The starting design is a 115-residue nanobody directed at MoaD, the sulfur-carrying subunit of molybdopterin synthase. Every structure and outcome described here is computed, and none comes from a measurement.

Target sequence: MTKIHIPTPLRQYTGKQADVQVKGGTVGDALSDLTVKHPDLRRHLYTEEGKLRSFVNVYLNDDDVRYLQKEATAIKDGDSISIVPSIAGGGN

Starting design: QLQLVESGGGLVQAGGSMRLSCAASRNIDGYLMGWHRQAPGKQRELVAKIWVDLTDYADSVKGRFTISRDNTKNTVYLQMNSLKVEDTAVYYCAAIEDDDYWDYWGQGTQVTVSS

Predicted starting complex, target first:
Amino acid sequence: MTKIHIPTPLRQYTGKQADVQVKGGTVGDALSDLTVKHPDLRRHLYTEEGKLRSFVNVYLNDDDVRYLQKEATAIKDGDSISIVPSIAGGGN
Amino acid sequence: QLQLVESGGGLVQAGGSMRLSCAASRNIDGYLMGWHRQAPGKQRELVAKIWVDLTDYADSVKGRFTISRDNTKNTVYLQMNSLKVEDTAVYYCAAIEDDDYWDYWGQGTQVTVSS
């Protein structure tokens, strides 16, 4: 099982849980399992076309997955995933 | 395509208050929404932005302006208090769907602050 850390603004959609246990072999599988468990999260993470929003960053442990294999990045038991929103534009 | 229409601008005296509205043509859940302004002879600048309930403001408006949203109305608001002459500008509503760019823009609404 892998843990996803939920940013504060989204916790209203996870029953106020800061962490959600998920399963899957990749980051993409883990995020999919998250949105199956908590469907109201989906619109906030993905576009209508199913693409992860560019201002929603995803870290595997301490590494930004954009510099790994993105959603195809492999995960293992005991890994931690963090969803970290950033607001685009300078000064954030 | 997402269409954005601003309203609520006009003439106001310095020290006064005004609320701008931005009506969206579709559901804006998940979008990063923002207000920009362009004063005469100035570059357009970001004033405020909101995602879900996470907000951020330009230093020049902190404590005076508040961005908010009502998803049941697909509407974003900018409450402007303690207005100054330097707040005079055309105010634009904008949205980011996915990219690092503001993808959608309204036509703008004029705010004029007189002393």
């Amino acid at each position: 099982m892998t843990k996803i850390h939920i940013p504060t603004p989204l916790r209203q959609y996870t029953g106020k849980q800061a962490d959600v246990q998920v399963k899957g072999g990749t980051v993409g599988d883990a995020l999919s399992d998250l949105t199956v468990k908590h469907p109201d999260l989906r619109r906030h993470l993905y576009t209508e076309e199913g693409k992860l929003r560019s201002f929603v960053n995803v870290y595997l442990n301490d590494d930004d997955v954009r510099y790994l294999q993105k959603e195809a990045t492999a995960i293992k038991d005991g890994d931690s995933i963090s969803i970290v929103p950033s607001i685009a534009g300078g000064g954030n | 395509q997402l269409q954005l229409v601003e309203s609520g601008g006009g003439l106001v005296q310095a020290g006064g208050s005004m609320r701008l509205s931005c009506a969206a043509s579709r559901n804006i859940d998940g979008y990063l929404m923002g207000w920009h302004r362009q004063a005469p002879g100035k570059q357009r600048e970001l004033v405020a932005k909101i995602w879900v309930d996470l907000t951020d403001y330009a230093d020049s408006v902190k404590g005076r302006f508040t961005i908010s949203r009502d998803n049941t109305k697909n509407t974003v608001y900018l409450q402007m208090n303690s207005l100054k002459v330097e707040d005079t500008a055309v105010y634009y509503c904008a949205a980011i769907e996915d990219d690092d760019y503001w993808d959608y823009w309204g036509q703008g609404t004029q705010v004029t602050v007189s002393s």

Residues are numbered sequentially along each chain, not by an antibody scheme. In CDR2, Trp51 lies against target Leu10, His44, Phe55, Val56 and Pro85, flanked by binder Val52 and Leu54, while binder Lys49 hydrogen-bonds to the backbone of target Ile87. CDR1 sets Leu32 against target Phe55 and Ile87, and its Gly30 backbone bonds to target Arg53. CDR3 reaches target Phe55 through Ile96, then lays the acidic run of Glu97, Asp98 and Asp99 along the target's polar loop from Thr47 to Ser54.

Each design is built from and compared with the reference, meaning the best design so far.

## Design 1: E97D and D99S

Replacing two CDR3 acids, with E97D and D99S, leaves predicted binding about the same. Asp97 gains a salt bridge to target Arg53 and contact with target Thr47, but like the glutamate it sits near the negative charge of target Glu49. Ser99 keeps its backbone hydrogen bond to target Ser54, while binder Asp98 loses a bond to that serine. The gains and losses may cancel, and the start remains the reference.

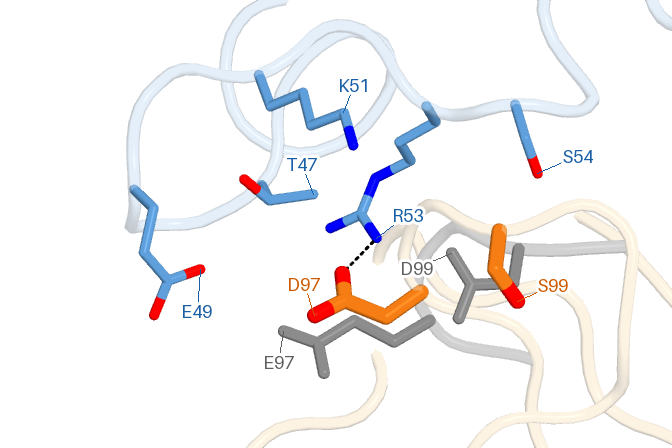
E97D and D99S beside target Thr47, Glu49, Arg53 and Ser54, with old side chains in gray, new ones in orange and target residues in blue. These views use one predicted model apiece and draw its polar contacts as dashes; the text follows the consensus of the predictions, so the two can differ.

## Design 2: L32I

The CDR1 replacement L32I is predicted to improve binding. Isoleucine touches target Phe55 and Ile87 just as leucine does, but branches closer to the backbone. Around it, binder Lys49 gains a hydrogen bond to the backbone of target Gly89 and binder Trp51 reaches target Ile87, although binder Leu54 leaves target Pro85. The new shape may help its neighbours settle against this hydrophobic patch. This design becomes the reference.

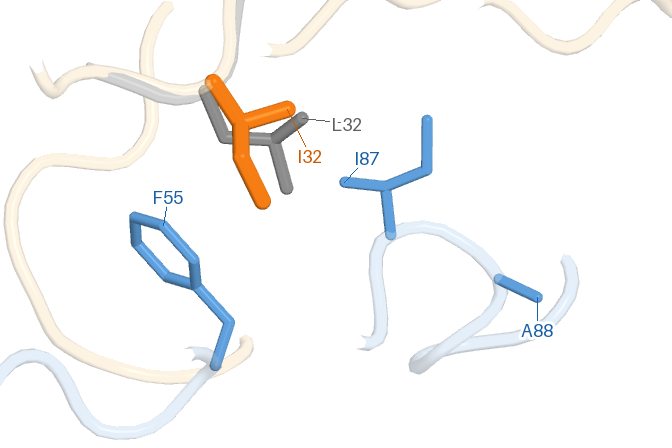
L32I next to target Phe55, Ile87 and Ala88.

## Design 3: I32F and K49T

With I32F in CDR1 and K49T in CDR2, the design is far inferior by the score. It cannot be placed reliably on the target, so only the old contacts offer clues. Phenylalanine may be too bulky for the space beside target Phe55 and Ile87, and threonine is probably too short to make the lysine's bonds to the target backbone at Ile87 and Gly89. Either could be responsible, and neither is kept.

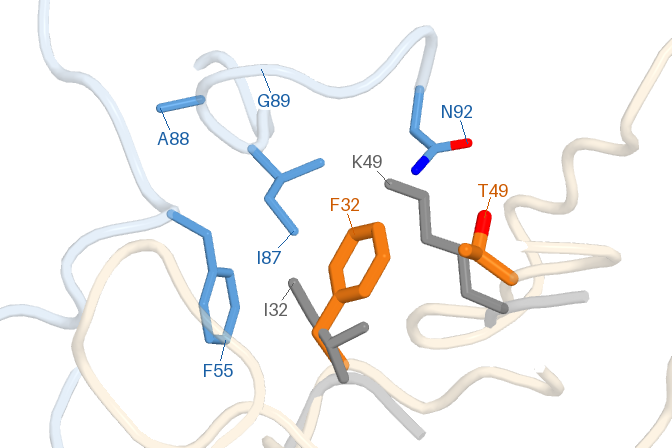
I32F and K49T with target Phe55, Ile87 and Gly89.

## Design 4: I32L, D56Y and D99S

Combining I32L, D56Y and D99S gives a design about level with the reference. Leu32 still meets target Phe55 and Ile87, and Ser99 retains the backbone bond to target Ser54. In CDR2, Tyr56 rests on target Gly89 and Gly90, whereas the aspartate only grazes target Ile87. That added surface may offset the losses, since binder Trp51 parts from target Ile87 and binder Asp98 gives up hydrogen bonds with target Ser54. The reference is unchanged.

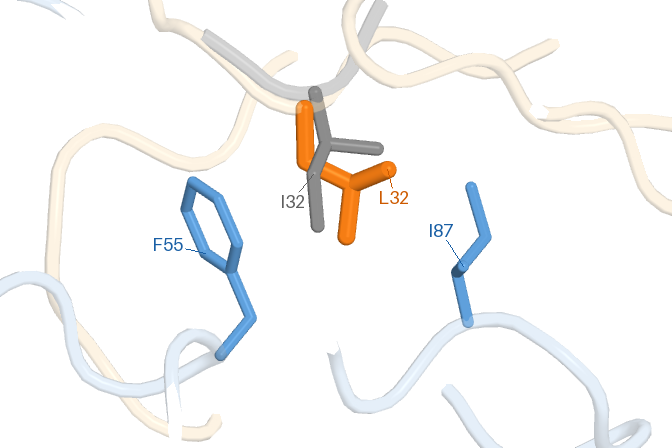
I32L against target Phe55 and Ile87.

## Design 5: G30Q

G30Q, in CDR1, is predicted to impair binding. The glutamine reaches target Arg43, His44 and Arg53, but the glycine's backbone hydrogen bond to that last residue disappears. CDR3 also loosens, with Ile96 leaving target Phe55 and Asp98 losing its backbone pairing with target Ser54. A side chain here seems to disturb the seating of both loops, and Gly30 stays.

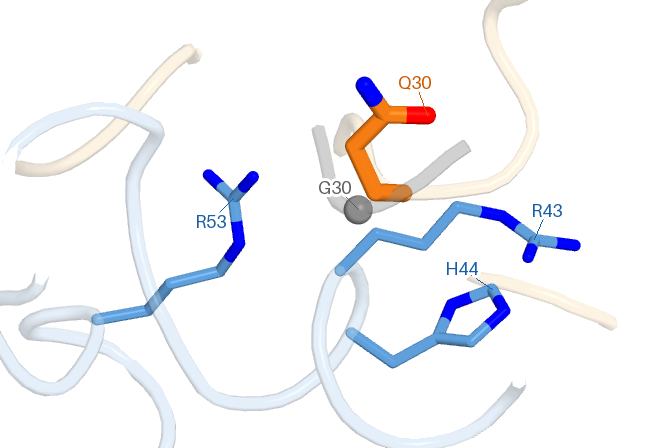
G30Q among target Arg43, His44 and Arg53.

## Design 6: W51Y and L54R

The CDR2 pair W51Y and L54R is inferior by the score. Tyr51 keeps target Phe55, Pro85 and Ile87 and adds a hydrogen bond to the backbone of target His44, but its smaller ring no longer covers target Pro9 and Leu10. Arg54 lies against target Pro9, giving up the leucine's contact with target Ile87. This largely nonpolar surface probably prefers hydrophobic coverage to extra polar groups, though the two effects cannot be separated. Both replacements are dropped.

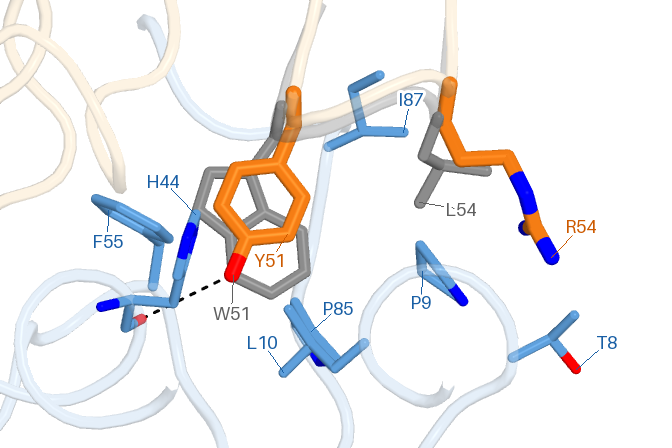
W51Y and L54R with target Pro9, Leu10, His44, Phe55, Pro85 and Ile87.

## Design 7: K49I

On its own, K49I is predicted to impair binding. Isoleucine preserves nonpolar contact with target Ile87 but has no amino group to bond with the target backbone at Ile87 and Gly89. Binder Asp98 also loses its backbone pairing with target Ser54. The lysine's value appears to lie in its polar tip, and it is retained.

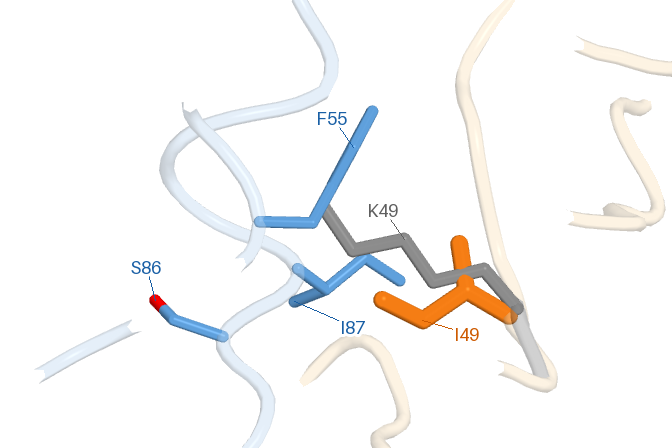
K49I near target Phe55, Ser86 and Ile87, with the old binder laid onto the new pose.

## Design 8: D56M and D98G

Removing two aspartates through D56M and D98G yields a design superior by the score. Met56 rests against target Ala88, where the aspartate has only a glancing contact with target Ile87. Gly98 gives up contact with target Thr47 and the salt bridge to target Lys51, yet its backbone still bonds with target Ser54. The salt bridge therefore looks dispensable, although the gain cannot be assigned to either replacement alone. Both enter the reference.

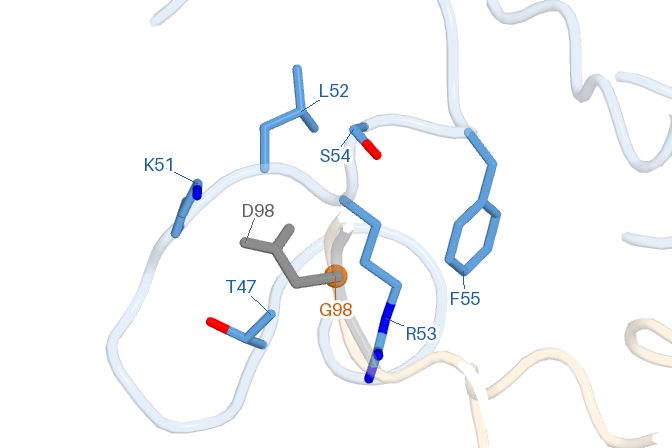
D98G alongside target Thr47, Lys51 and Ser54.

## Design 9: Y31S and D100T

Y31S in CDR1 and D100T in CDR3 are together predicted to impair binding severely. Binder position 31 is at the fringe of the interface with either side chain. Thr100 lacks the aspartate's hydrogen bond to target Ser54 and finds no lasting partner, and binder Asp53 loses contact with target Pro9. These modest changes do not fully explain so large a drop. The reference stands.

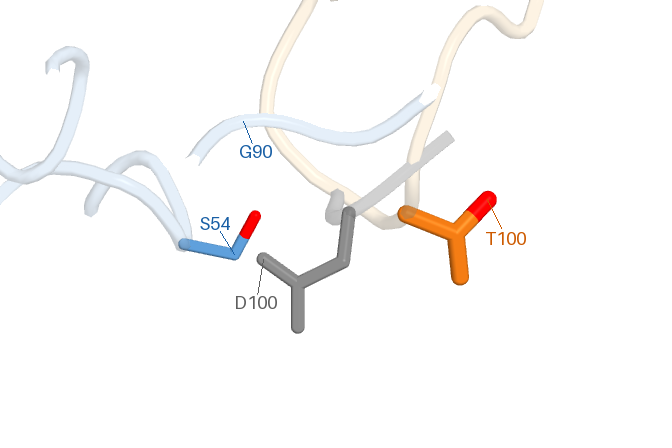
D100T with target Ser54 and Gly90.

## Design 10: D29Q, E97N and G98Q

Three amides, introduced by D29Q, E97N and G98Q, are predicted to improve binding. Asn97 removes the negative charge near target Glu49, touches target Thr47 and adds a side-chain hydrogen bond to target Arg53 alongside the backbone one. Gln98 reaches target Thr47 and Lys51 while preserving the backbone bonds with target Ser54.

In CDR1, Gln29 stays against target Arg43 but forfeits the salt bridge, as well as contact with target His44. Binder Trp51 also slips off target Pro9. A neutral CDR3 segment rich in hydrogen bonds plausibly outweighs these losses, but no replacement is tested alone. All three are carried forward.

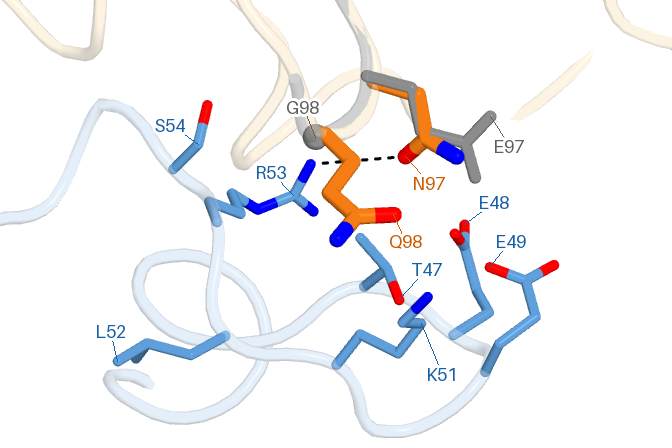
G98Q and E97N along target Thr47, Glu49, Lys51, Arg53 and Ser54.

## Design 11: Q29Y, N97Y and D99E

The design carrying Q29Y, N97Y and D99E is inferior by the score. Tyr29 keeps the contact with target Arg43, and Glu99 remains peripheral. Tyr97 forms hydrogen bonds to target Glu49 and the backbone of target Glu48, but lacks the asparagine's side-chain bond to target Arg53. Binder Met56 additionally reaches target Ile87. The lost bond may matter, but the contacts give no clear explanation, and nothing is kept.

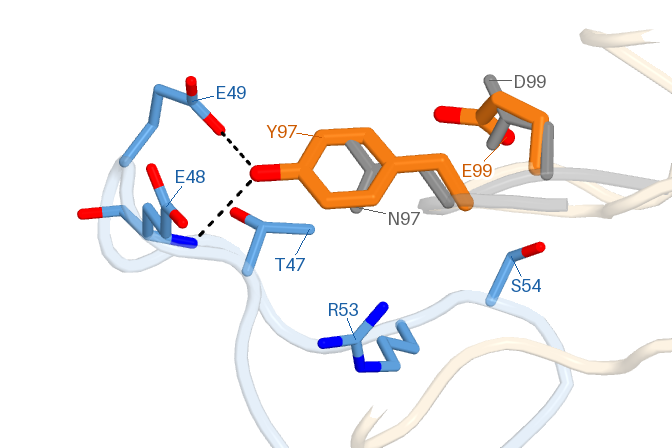
N97Y and D99E near target Glu48, Glu49, Arg53 and Ser54.

## Design 12: Q29D, I32L and N97E

Restoring three starting residues with Q29D, I32L and N97E is predicted to impair binding greatly. Asp29 recovers its salt bridge to target Arg43, but Glu97 again brings a like charge close to target Glu49 and has no side-chain bond to target Arg53. Leu32 keeps the same partners, while binder Trp51 loses target Ile87, as it does in design 4. Repulsion and poorer hydrophobic fit probably both contribute, and the reference holds.

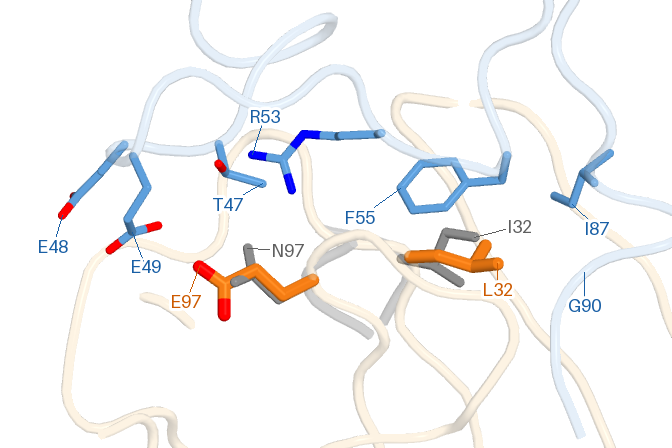
N97E and I32L with target Glu49, Arg53, Phe55 and Ile87.

## Design 13: K49L, N97H and D99Y

K49L, N97H and D99Y make the design far inferior by the score, and no dependable arrangement of the complex emerges. Leucine cannot supply the lysine's hydrogen bonds to the target backbone at Ile87 and Gly89, which echoes design 7. The rings at binder positions 97 and 99 may also fit poorly beside target Arg53 and Ser54, but that is conjecture. All three are set aside.

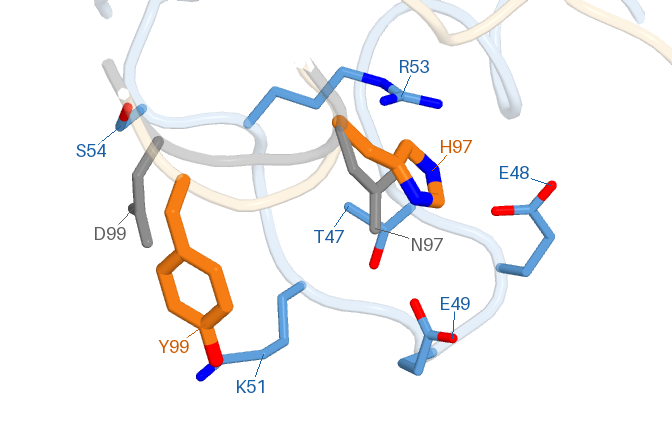
N97H and D99Y near target Thr47, Arg53 and Ser54, with the variant laid onto the earlier design's pose.

## Design 14: W102T

The single CDR3 replacement W102T is predicted to impair binding sharply. In the reference, Trp102 lies against target Gly90 and Gly91 and hydrogen-bonds to their backbone. With threonine, the binder's position becomes uncertain. Glycines leave the backbone exposed to a broad, flat indole ring, and a small branched side chain is unlikely to cover it in the same way. Trp102 stays.

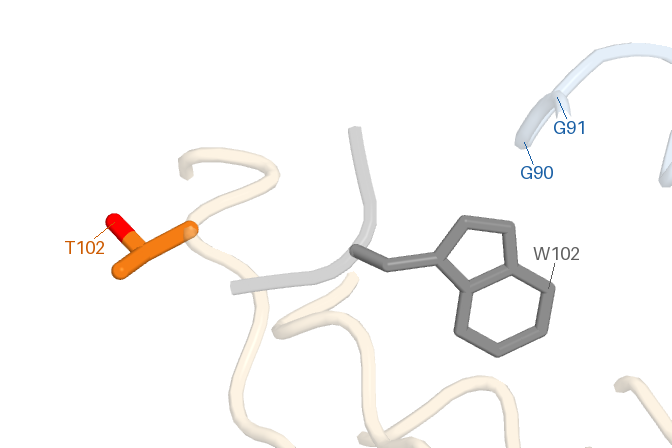
W102T beside target Gly90 and Gly91, with the variant superimposed on the earlier design's pose.

## Design 15: G30W and W102E

Pairing G30W with W102E gives a design far inferior by the score. Trp30 touches target Arg43 and His44 at the expense of the backbone bond to target Arg53. Glu102 makes no persistent contact, abandoning target Gly90 and Gly91, and binder Lys49 loses its bond to target Ile87. New backbone bonds from binder Asp99 and Asp100 to target Ser54 evidently do not compensate, and neither replacement is adopted.

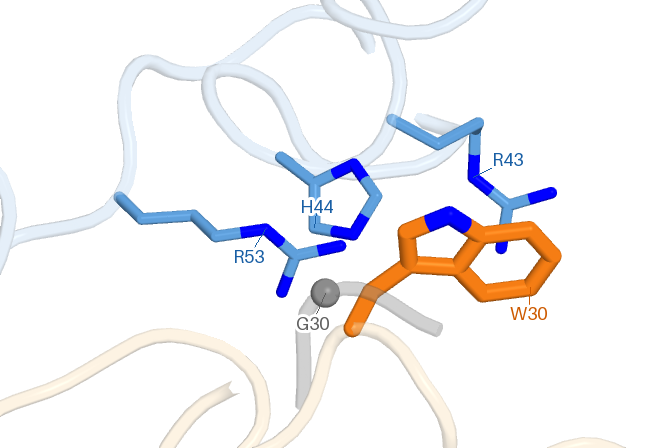
G30W beside target Arg43, His44 and Arg53.

## Design 16: G30Y, D53L and N97S

G30Y, D53L and N97S, one in each CDR, are predicted to impair binding heavily. Tyr30 trades the backbone bond to target Arg53 for contact with target Arg43 and His44. Leu53 sits closer against target Pro9, while Ser97 retains only its backbone bond to target Arg53.

The whole binder shifts. Its Gln98 gains bonds to target Glu48 and Arg53, but its Ile32 leaves target Ile87 and its Ile96 leaves target Phe55. Weaker coverage of the hydrophobic patch is a likely cost, and the reference is kept.

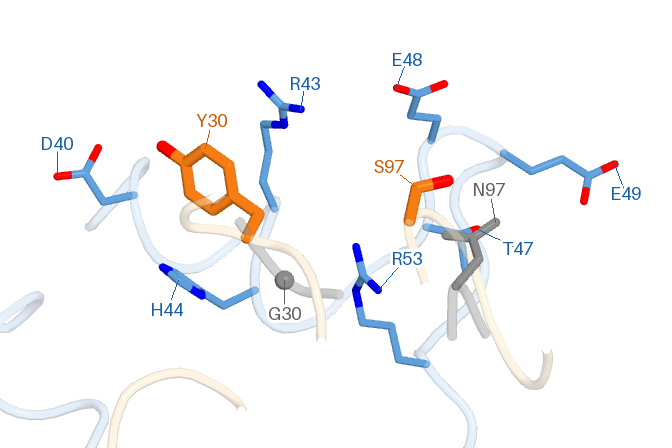
G30Y and N97S with target Arg43, His44, Thr47 and Arg53.

## Design 17: I32P and L54D

With I32P and L54D, the design is markedly inferior by the score. Pro32 holds target Phe55 but not Ile87. Asp54 merely brushes target Ile87, whereas the leucine covers it together with target Pro9 and Pro85. CDR1 contacts rearrange, with Gly30 losing its bond to target Arg53, and binder Ile96 comes off target Phe55. Proline may distort the backbone, and a carboxylate probably suits this nonpolar surface poorly. Neither is retained.

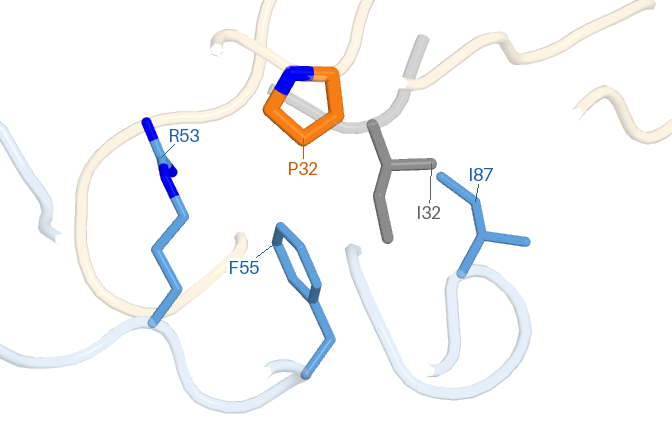
I32P near target Arg53, Phe55 and Ile87.

## Design 18: G30W

Taken alone, G30W is predicted to impair binding by a wide margin. The indole meets target Arg43 and His44, and the backbone bond to target Arg53 is lost, as with glutamine and tyrosine here. Binder Gln29 leaves target Arg43, which now has the like charge of binder Arg26 nearby, and binder Asn97 leaves target Thr47. Bulk at this position thus appears harmful even with binder Trp102 intact, and the glycine stays.

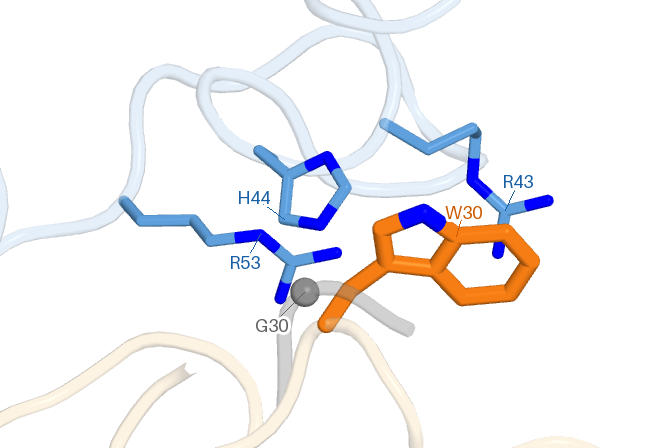
G30W with target Arg43, His44 and Arg53.

## The final design and what the target favors

The best design overall is design 10, which is far superior to the start by the score and has a confidently predicted interface. It differs from the start by D29Q, L32I, D56M, E97N and D98Q.

Final design: QLQLVESGGGLVQAGGSMRLSCAASRNIQGYIMGWHRQAPGKQRELVAKIWVDLTMYADSVKGRFTISRDNTKNTVYLQMNSLKVEDTAVYYCAAINQDDYWDYWGQGTQVTVSS

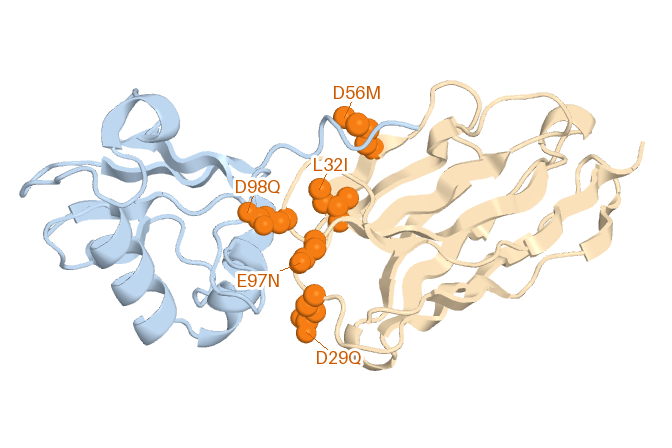
The whole final complex, with the target in pale blue, the binder in pale orange and the side chains that differ from the start as orange spheres.

The predictions favor close hydrophobic coverage of target Pro9, Leu10, Phe55, Pro85 and Ile87, supplied by binder Ile32, Trp51, Val52, Leu54 and Ile96. Isoleucine outranks leucine at position 32 when changed alone. Designs with phenylalanine or proline there, tyrosine at 51 or a charge at 54 all fare worse, though each carries another replacement.

The target's tail, from Ile87 onward, calls for side chains that can both lie against it and hydrogen-bond to its backbone. Binder Lys49 and Trp102 do this, and single replacements support keeping each. Methionine at 56 is favored only as part of a pair.

Along the target's polar loop, the predictions favor backbone hydrogen bonds to Arg53 and Ser54, with glycine at binder position 30 and, on the evidence of combined replacements, neutral amides at 29, 97 and 98. Binder Tyr31 and Asp100 are best left in place until tested separately. Salt bridges to target Arg43 and Lys51 appear optional. The main things to avoid are a bulky side chain at binder position 30, an acid facing target Glu49, and any loss of the hold on the target's tail.